Substitutions in a nanobody against a Nitrosopumilus response regulator receiver protein

The surface this nanobody covers on its target, a response regulator receiver protein from Nitrosopumilus, centres on a polar loop of aspartate and serine residues. On one side, two helix ends present a mix of hydrophobic and charged groups. On the other, a strand lies beside the helix that leads into the C-terminal tail.

Target sequence: MGLTVQTCIIVDDDVQITELFSELMSLQGLTVLATGHNGLDAIKLYEKHNPDVVFLDVEMPKLNGIQALKEIKEIDSSANVVIVTGSTSGDIEKQLKENGVTEIVYKPFDIKKIGKIIESLNDTVSIYQ

Starting nanobody: QVQLVESGGGVVQPGRSLRLSCAASGFIFRRYPMGWYRQAPGKQRELVASIKGLKGRTYYADSVKGRFTISRDNSKNTMYLQMNSLKPEDTAVYYCAKGQRYGFRIIFDVWGQGTQVTVSS

Here is the predicted structure of the unmutated complex.
């Protein structure tokens, strides 16, 4: 039994990145419901669209991706948030994991890695007693 | 302390309806996915339906799709299961469960005591 990932939002302050990533997601069969350019956009768009997954940059103006991840999880603890970032320190990676990130994808990204992440997101709900 | 309390079970004839309720406390209800499981005698527990907190996106097992409707009222910290067109095969103890995402997986790790539903002539 599993949930099929069909929709997403993409949030990155670089328009070229959101355009490229939107094309990649469409190739994977996902519908990009919206794009945003800062952490405040991420929260607003999540509430508005209830996407199956959020692709979220870390380094953004106004509200960064770690803070946006934290706030999205306070809205929905089951949120699928995939961080997309150029590089990170061990400390930033630790903060992302402590705040319940689903996965971290490092730029530059390729189609094979994106495909594997989408496949993993379609994994089933695990039942524990 | 997290508590999940089921109610609404009973004995009914085939074709009839029942509505189960799950009262939740001890956590911020709207943040968490919730689910209904059932366990028939001699069988393993199975997920019947689940519902997310935000916008109420739902999942149903094939065996109940079209007959059962899961819902939640976040203002009352309560989840419901409307069970229509009940069949003898629906006889089971029904459990309310609270879930959470761990990485790629949603795990239902807190459970209620259960409520018995018996469908018989």
């Amino acid at each position: 039994m599993g949930l099929t990932v069909q929709t997403c939002i993409i949030v990155d302050d670089d328009v070229q990145i959101t355009e490229l990533f939107s094309e990649l997601m469409s190739l994977q069969g996902l519908t990009v419901l919206a794009t945003g350019h800062n952490g405040l956009d991420a929260i607003k768009l999540y509430e508005k669209h209830n996407p199956d997954v959020v692709f979220l940059d870390v380094e953004m103006p106004k509200l960064n991706g770690i803070q946006a991840l934290k706030e999205i999880k306070e809205i929905d603890s089951s949120a699928n948030v995939v961080i997309v970032t150029g590089s990170t320190s061990g400390d930033i990676e630790k903060q992302l994991k402590e705040n319940g990130v689903t996965e971290i994808v490092y730029k530059p990204f390729d189609i094979k890695k994106i495909g594997k992440i989408i496949e993993s997101l379609n994994d089933t709900v695990s039942i524990y007693q | 302390q997290v508590q999940l309390v089921e109610s609404g079970g009973g004995v009914v004839q085939p074709g009839r309806s029942l509505r189960l309720s799950c009262a939740a406390s001890g956590f911020i209800f709207r943040r968490y996915p919730m689910g209904w499981y059932r366990q028939a005698p001699g069988k393993q527990r199975e997920l019947v339906a689940s519902i997310k907190g935000l916008k109420g996106r739902t999942y149903y097992a094939d065996s109940v799709k079209g007959r059962f409707t899961i819902s939640r009222d976040n203002s009352k910290n309560t989840m419901y299961l409307q069970m229509n067109s009940l069949k003898p095969e629906d006889t089971a103890v029904y459990y309310c469960a609270k879930g959470q995402r761990y990485g790629f997986r949603i795990i239902f790790d807190v459970w209620g005591q259960g409520t018995q539903v018996t469908v018989s002539s």

All structures and binding effects here are computed, and however reasonable they look, none has been measured. Numbering is sequential along each chain and follows no antibody scheme. Each mutant is built on the best design so far, called the reference, and compared with it.

L54N, in CDR2, ranks worse than the starting design. The binder's Leu54 rests against target Tyr46, Asn50, Ile75 and Asp76, where the two helix ends meet their loops. The mutant yields no reliable bound model, so its contacts are unknown, but a polar amide is probably a poor replacement for a hydrocarbon beside tyrosine and isoleucine. Leucine stays.

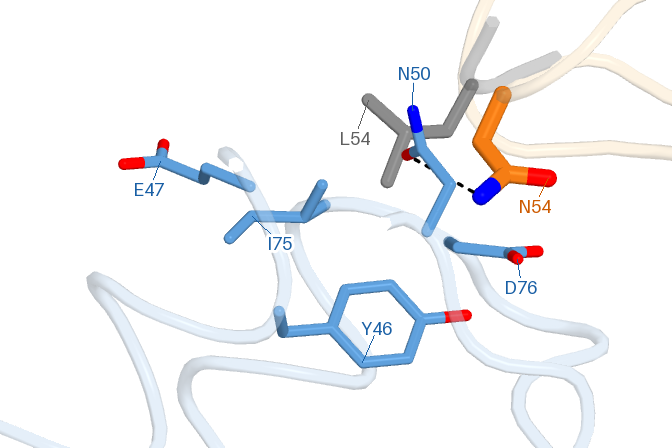
L54N, with the old side chain in gray, the new one in orange, and target Tyr46, Glu47, Asn50, Ile75 and Asp76 in blue. Dashes in these pictures mark polar contacts in a single prediction; the text counts only contacts that most of the models share.

F104Y, in CDR3, outperforms the reference in silico. Both rings lie against target Thr102, Glu103, Ser120 and Leu121, between strand and helix, but tyrosine also hydrogen bonds to Glu103. The likely benefit is a polar bond added without giving up aromatic packing. Nearby, binder Ile106 gains contact with target Ser78, while binder Ile107 leaves target Tyr128. Tyr104 is carried forward.

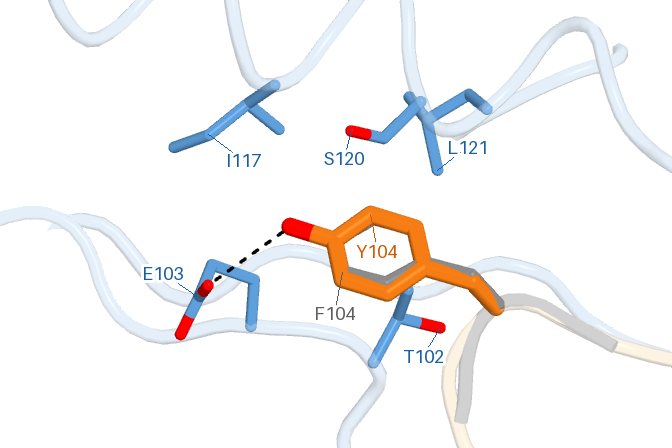
F104Y among target Thr102, Glu103, Ile117, Ser120 and Leu121.

P33V in CDR1, together with K52R and L54F in CDR2, gives a better predicted binder. Val33 sits against target Ser78 as proline did, and Arg52 hydrogen bonds to that serine, which lysine only grazed. Phe54 keeps leucine's contacts with target Tyr46, Asn50 and Ile75 and extends to Glu47 and Asp76. Binder Lys55 also gains a hydrogen bond to the target's Glu47 backbone. This mutant alone cannot divide the credit, and all three substitutions enter the reference.

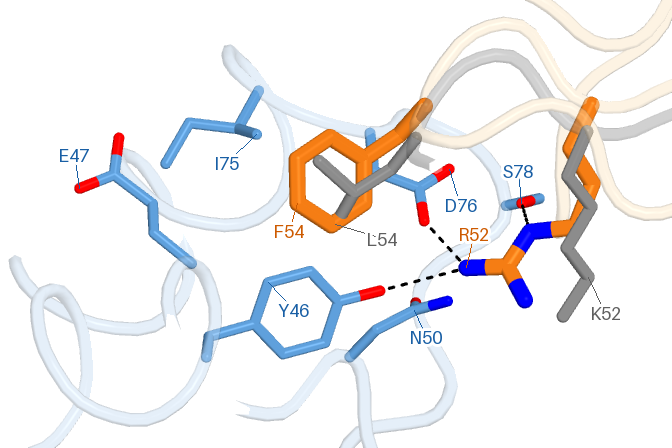
L54F and K52R with target Tyr46, Glu47, Asn50, Ile75, Asp76 and Ser78.

R31Y and Y32W in CDR1, combined with S50G in CDR2, rank far worse. Arg31 lies along target Glu74 and hydrogen bonds to its backbone. Tyr31 loses both interactions and touches Ile75 instead, though it keeps a main-chain bond to target Ser77. Trp32 meets Ser77 as tyrosine did, and Gly50 gives up a marginal contact with target Tyr128. Losing the arginine at the helix end is a plausible cause, but it is not isolated. None of the three is kept.

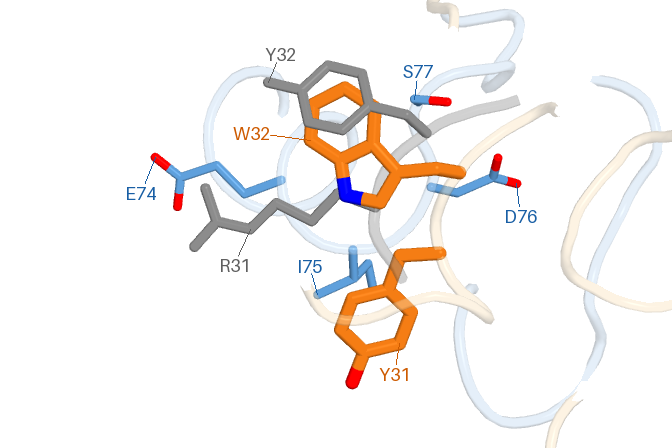
R31Y and Y32W beside target Glu74, Ile75, Asp76 and Ser77.

Y32T, R57Y and Y104P, one in each CDR, are together expected to hurt badly. In the reference, Tyr32 touches target Ser77, Arg57 forms a salt bridge with target Asp52, and Tyr104 covers the site around target Glu103. The mutant cannot be placed on the target with confidence. Proline removes both the aromatic ring and its hydroxyl while constraining CDR3, which could be costly, although the other changes may share the blame. The reference stands.

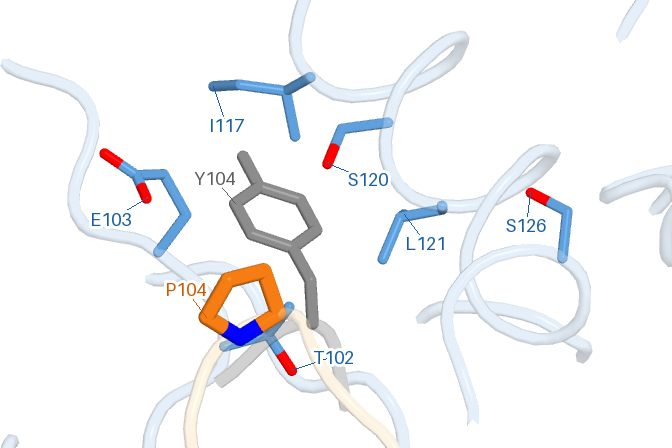
Y104P with target Thr102, Glu103, Ile117, Ser120, Leu121 and Ser126.

F54L, a return to the starting residue, underperforms in silico. Leucine still reaches target Tyr46, Asn50, Ile75 and Asp76 but misses Glu47, and binder Lys55 loses its bond to that residue's backbone. This isolates one part of the earlier triple substitution and suggests that the broad ring covers the patch better than leucine can. Phe54 is retained.

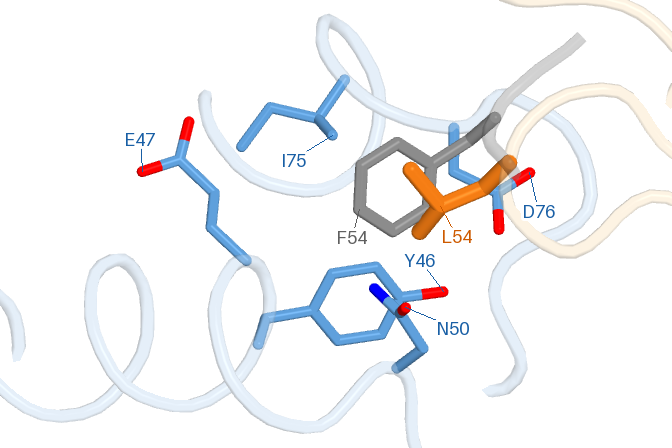
F54L against target Tyr46, Glu47, Asn50, Ile75 and Asp76.

Y59F, in CDR2, ranks about level with the reference. Tyr59 touches Tyr128 in the target's tail, whereas phenylalanine finds no lasting partner. Meanwhile binder Ile106 gains a main-chain hydrogen bond with target Ser126. Either these changes offset each other or the tail contacts matter little. Tyr59 remains.

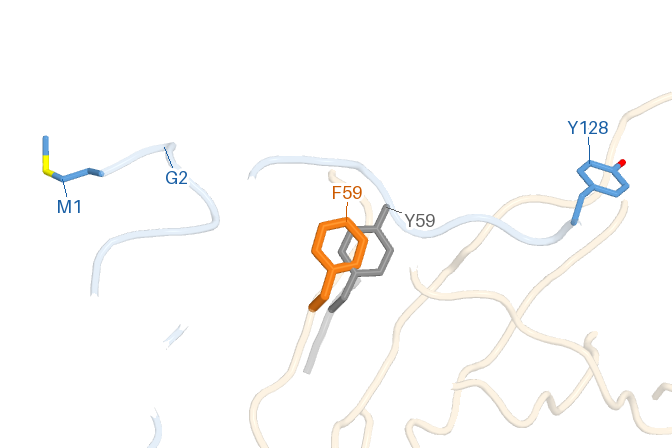
Y59F near target Met1, Gly2 and Tyr128.

With R52T, predicted binding is essentially unchanged. The short threonine only brushes target Ser78, losing arginine's hydrogen bond. However, binder Lys55 trades its bond to target Glu47 for one to the Asn50 backbone and a salt bridge with Asp52, and binder Arg101 gains a bond to target Asn80. These new polar contacts may make up for the loss. The reference keeps Arg52.

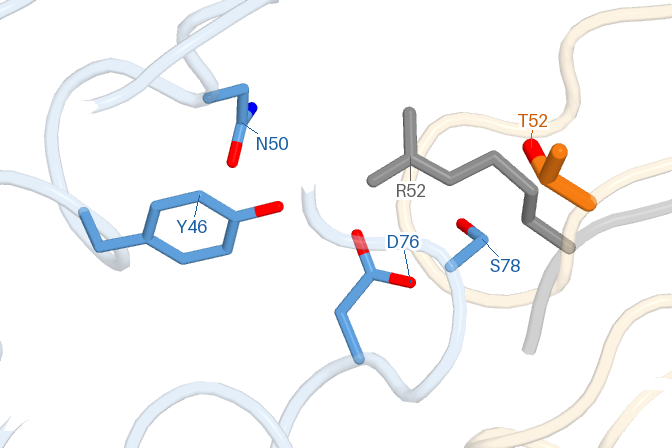
R52T with target Tyr46, Asn50, Asp76 and Ser78.

G103D, in CDR3, makes a poorer predicted binder. Gly103 skims target Gly100, Val101 and Thr102. Asp103 hydrogen bonds to Thr102 through its backbone, and binder Arg57 gains a bond to the target's Asn50 backbone, so the contacts do not explain the decline. Perhaps the loop needs glycine's flexibility, or a carboxylate is unwelcome near target Glu103. Glycine stays.

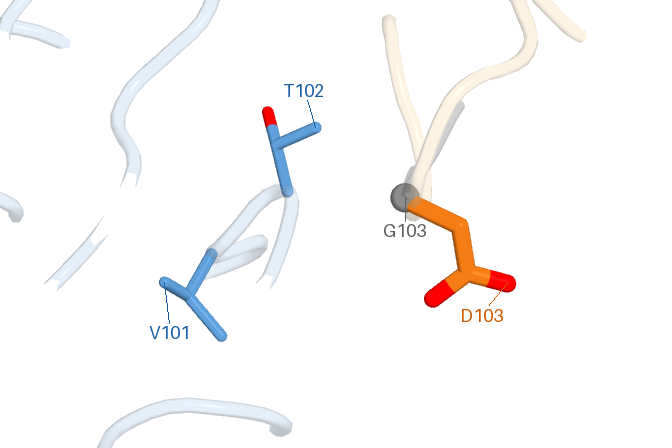
G103D beside target Val101 and Thr102.

F54I ranks worse and is set aside. Isoleucine holds on to target Asn50 and Asp76 but loses Tyr46, Glu47 and Ile75, and the bond from binder Lys55 to Glu47 disappears again. Hydrophobicity alone seems insufficient here, since a side chain that branches close to the backbone does not span the patch as the ring does.

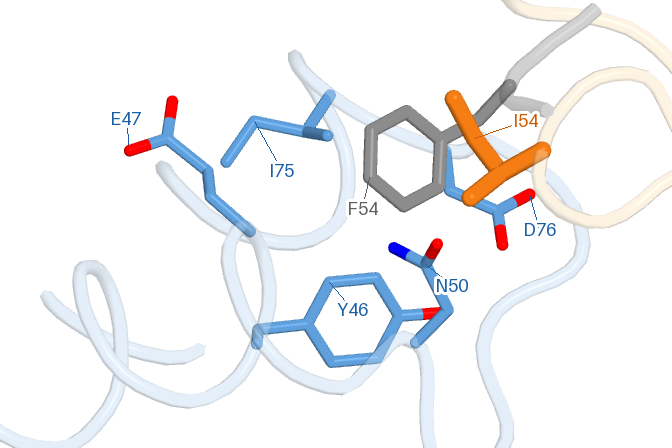
F54I among target Tyr46, Glu47, Asn50, Ile75 and Asp76.

V33T is expected to help and becomes the new reference. Threonine has nearly the shape of valine, with a hydroxyl in place of one methyl, and it turns a simple packing contact with target Ser78 into a hydrogen bond. No other contact is seen to change in this comparison, so pairing a polar group with the serine is the likely reason.

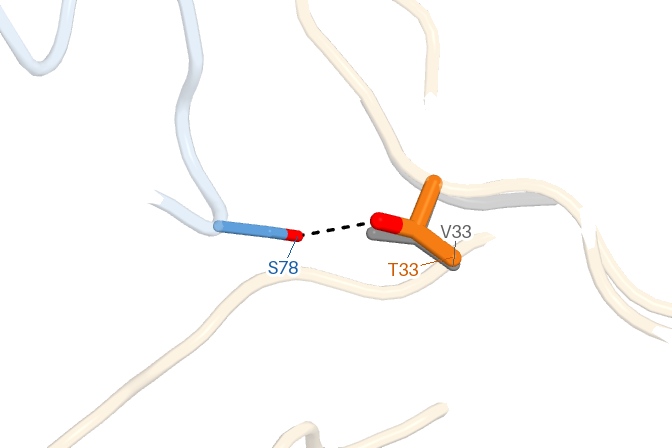
V33T next to target Ser78.

F54L, now in the Thr33 background, underperforms by a wide margin in silico. Leucine touches target Tyr46, Asn50 and Ile75 but misses both Glu47 and Asp76. The direction matches the earlier reversion, and the additional loss of Asp76 may contribute to the larger penalty. Phe54 stays.

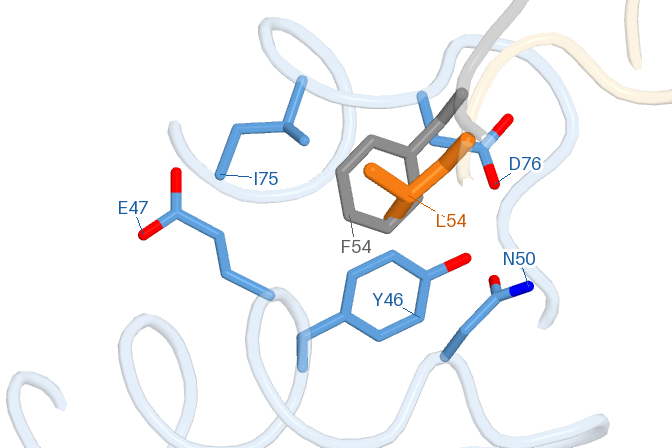
F54L with target Tyr46, Glu47, Asn50, Ile75 and Asp76.

T33P, R52G and Y104F together give a much poorer predicted binder. Pro33 touches target Ser78 without hydrogen bonding to it. In this reference Arg52 forms a salt bridge with target Asp76 and bonds to the Ser78 backbone, and glycine replaces neither interaction. Phe104 keeps its packing but loses the bond to target Glu103. Each substitution removes a polar link, so the penalty may be cumulative, though the shares are unknown. All three are dropped.

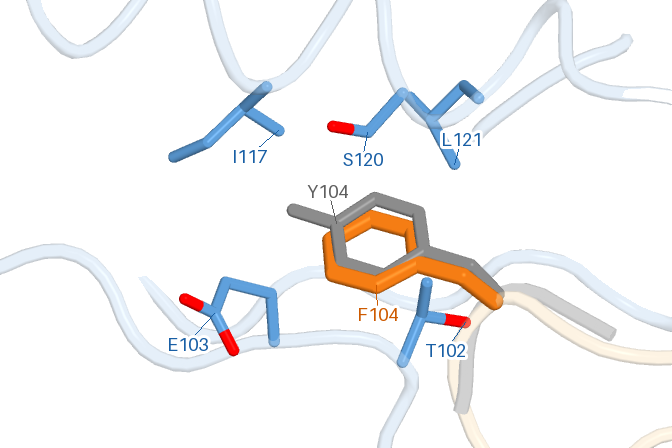
Y104F among target Thr102, Glu103, Ile117, Ser120 and Leu121.

R52V ranks worse than the reference. Valine touches target Leu3 and gives up arginine's links to Asp76 and Ser78. Binder Phe54 also loses target Tyr46 and Glu47, and new contacts, including a salt bridge from binder Lys55 to target Asp52, apparently fail to compensate. The similarly sized threonine was tolerated earlier, perhaps because it is polar, or because Arg52 had no Asp76 salt bridge to lose in that background. Arg52 is kept.

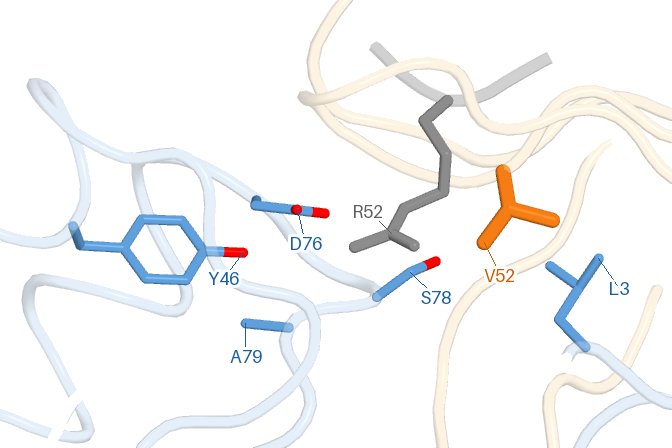
R52V with target Leu3, Tyr46, Asp76, Ser78 and Ala79.

R57Y on its own is expected to hurt. Tyrosine lies against target Asn50 and hydrogen bonds to it, but the salt bridge with target Asp52 is gone. A neutral ring appears to be a poor trade for a positive charge beside this carboxylate, which may also account for part of the earlier triple mutant's decline. Arg57 stays.

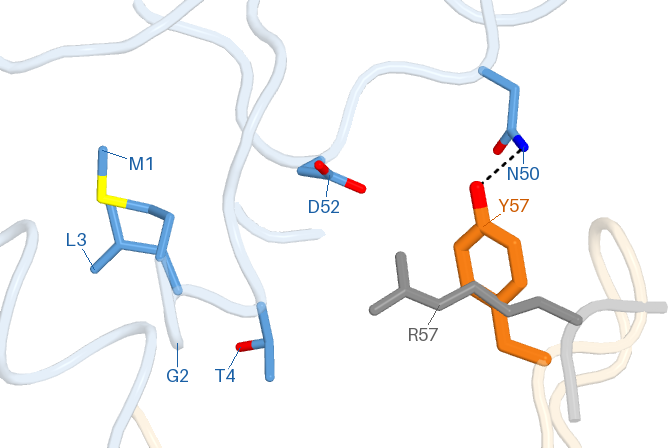
R57Y near target Met1, Gly2, Leu3, Thr4, Asn50 and Asp52.

The best design overall is the reference established by V33T. It differs from the start by P33T, K52R, L54F and F104Y, ranks far better than the start, and has a confidently predicted interface.

Final nanobody: QVQLVESGGGVVQPGRSLRLSCAASGFIFRRYTMGWYRQAPGKQRELVASIRGFKGRTYYADSVKGRFTISRDNSKNTMYLQMNSLKPEDTAVYYCAKGQRYGYRIIFDVWGQGTQVTVSS

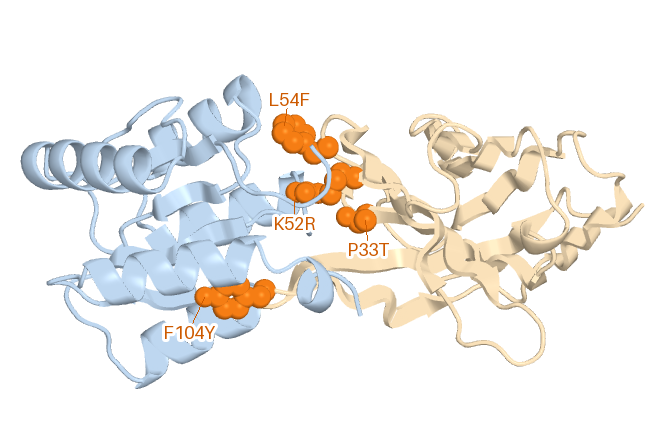
The final complex, with the target in pale blue, the binder in pale orange, and side chains that differ from the start as orange spheres.

For this target, the predictions favor two aromatic anchors flanking a polar centre. Binder position 54 does best with phenylalanine spread across target Tyr46, Glu47, Asn50, Ile75 and Asp76. Position 104 does best with tyrosine, which packs between strand and helix and bonds to target Glu103. Between them, the target's Asp76 to Ser78 loop is best matched by a small hydroxyl side chain at binder position 33 and, alongside that threonine, arginine at 52.

The predictions also favor keeping binder Arg57 opposite target Asp52, glycine at 103 and, less certainly, Arg31 against target Glu74, while the hydroxyl of binder Tyr59 looks dispensable. They argue against smaller aliphatic or polar residues at 54, valine at 52, aspartate at 103, tyrosine at 57, and combinations that remove several polar links at once.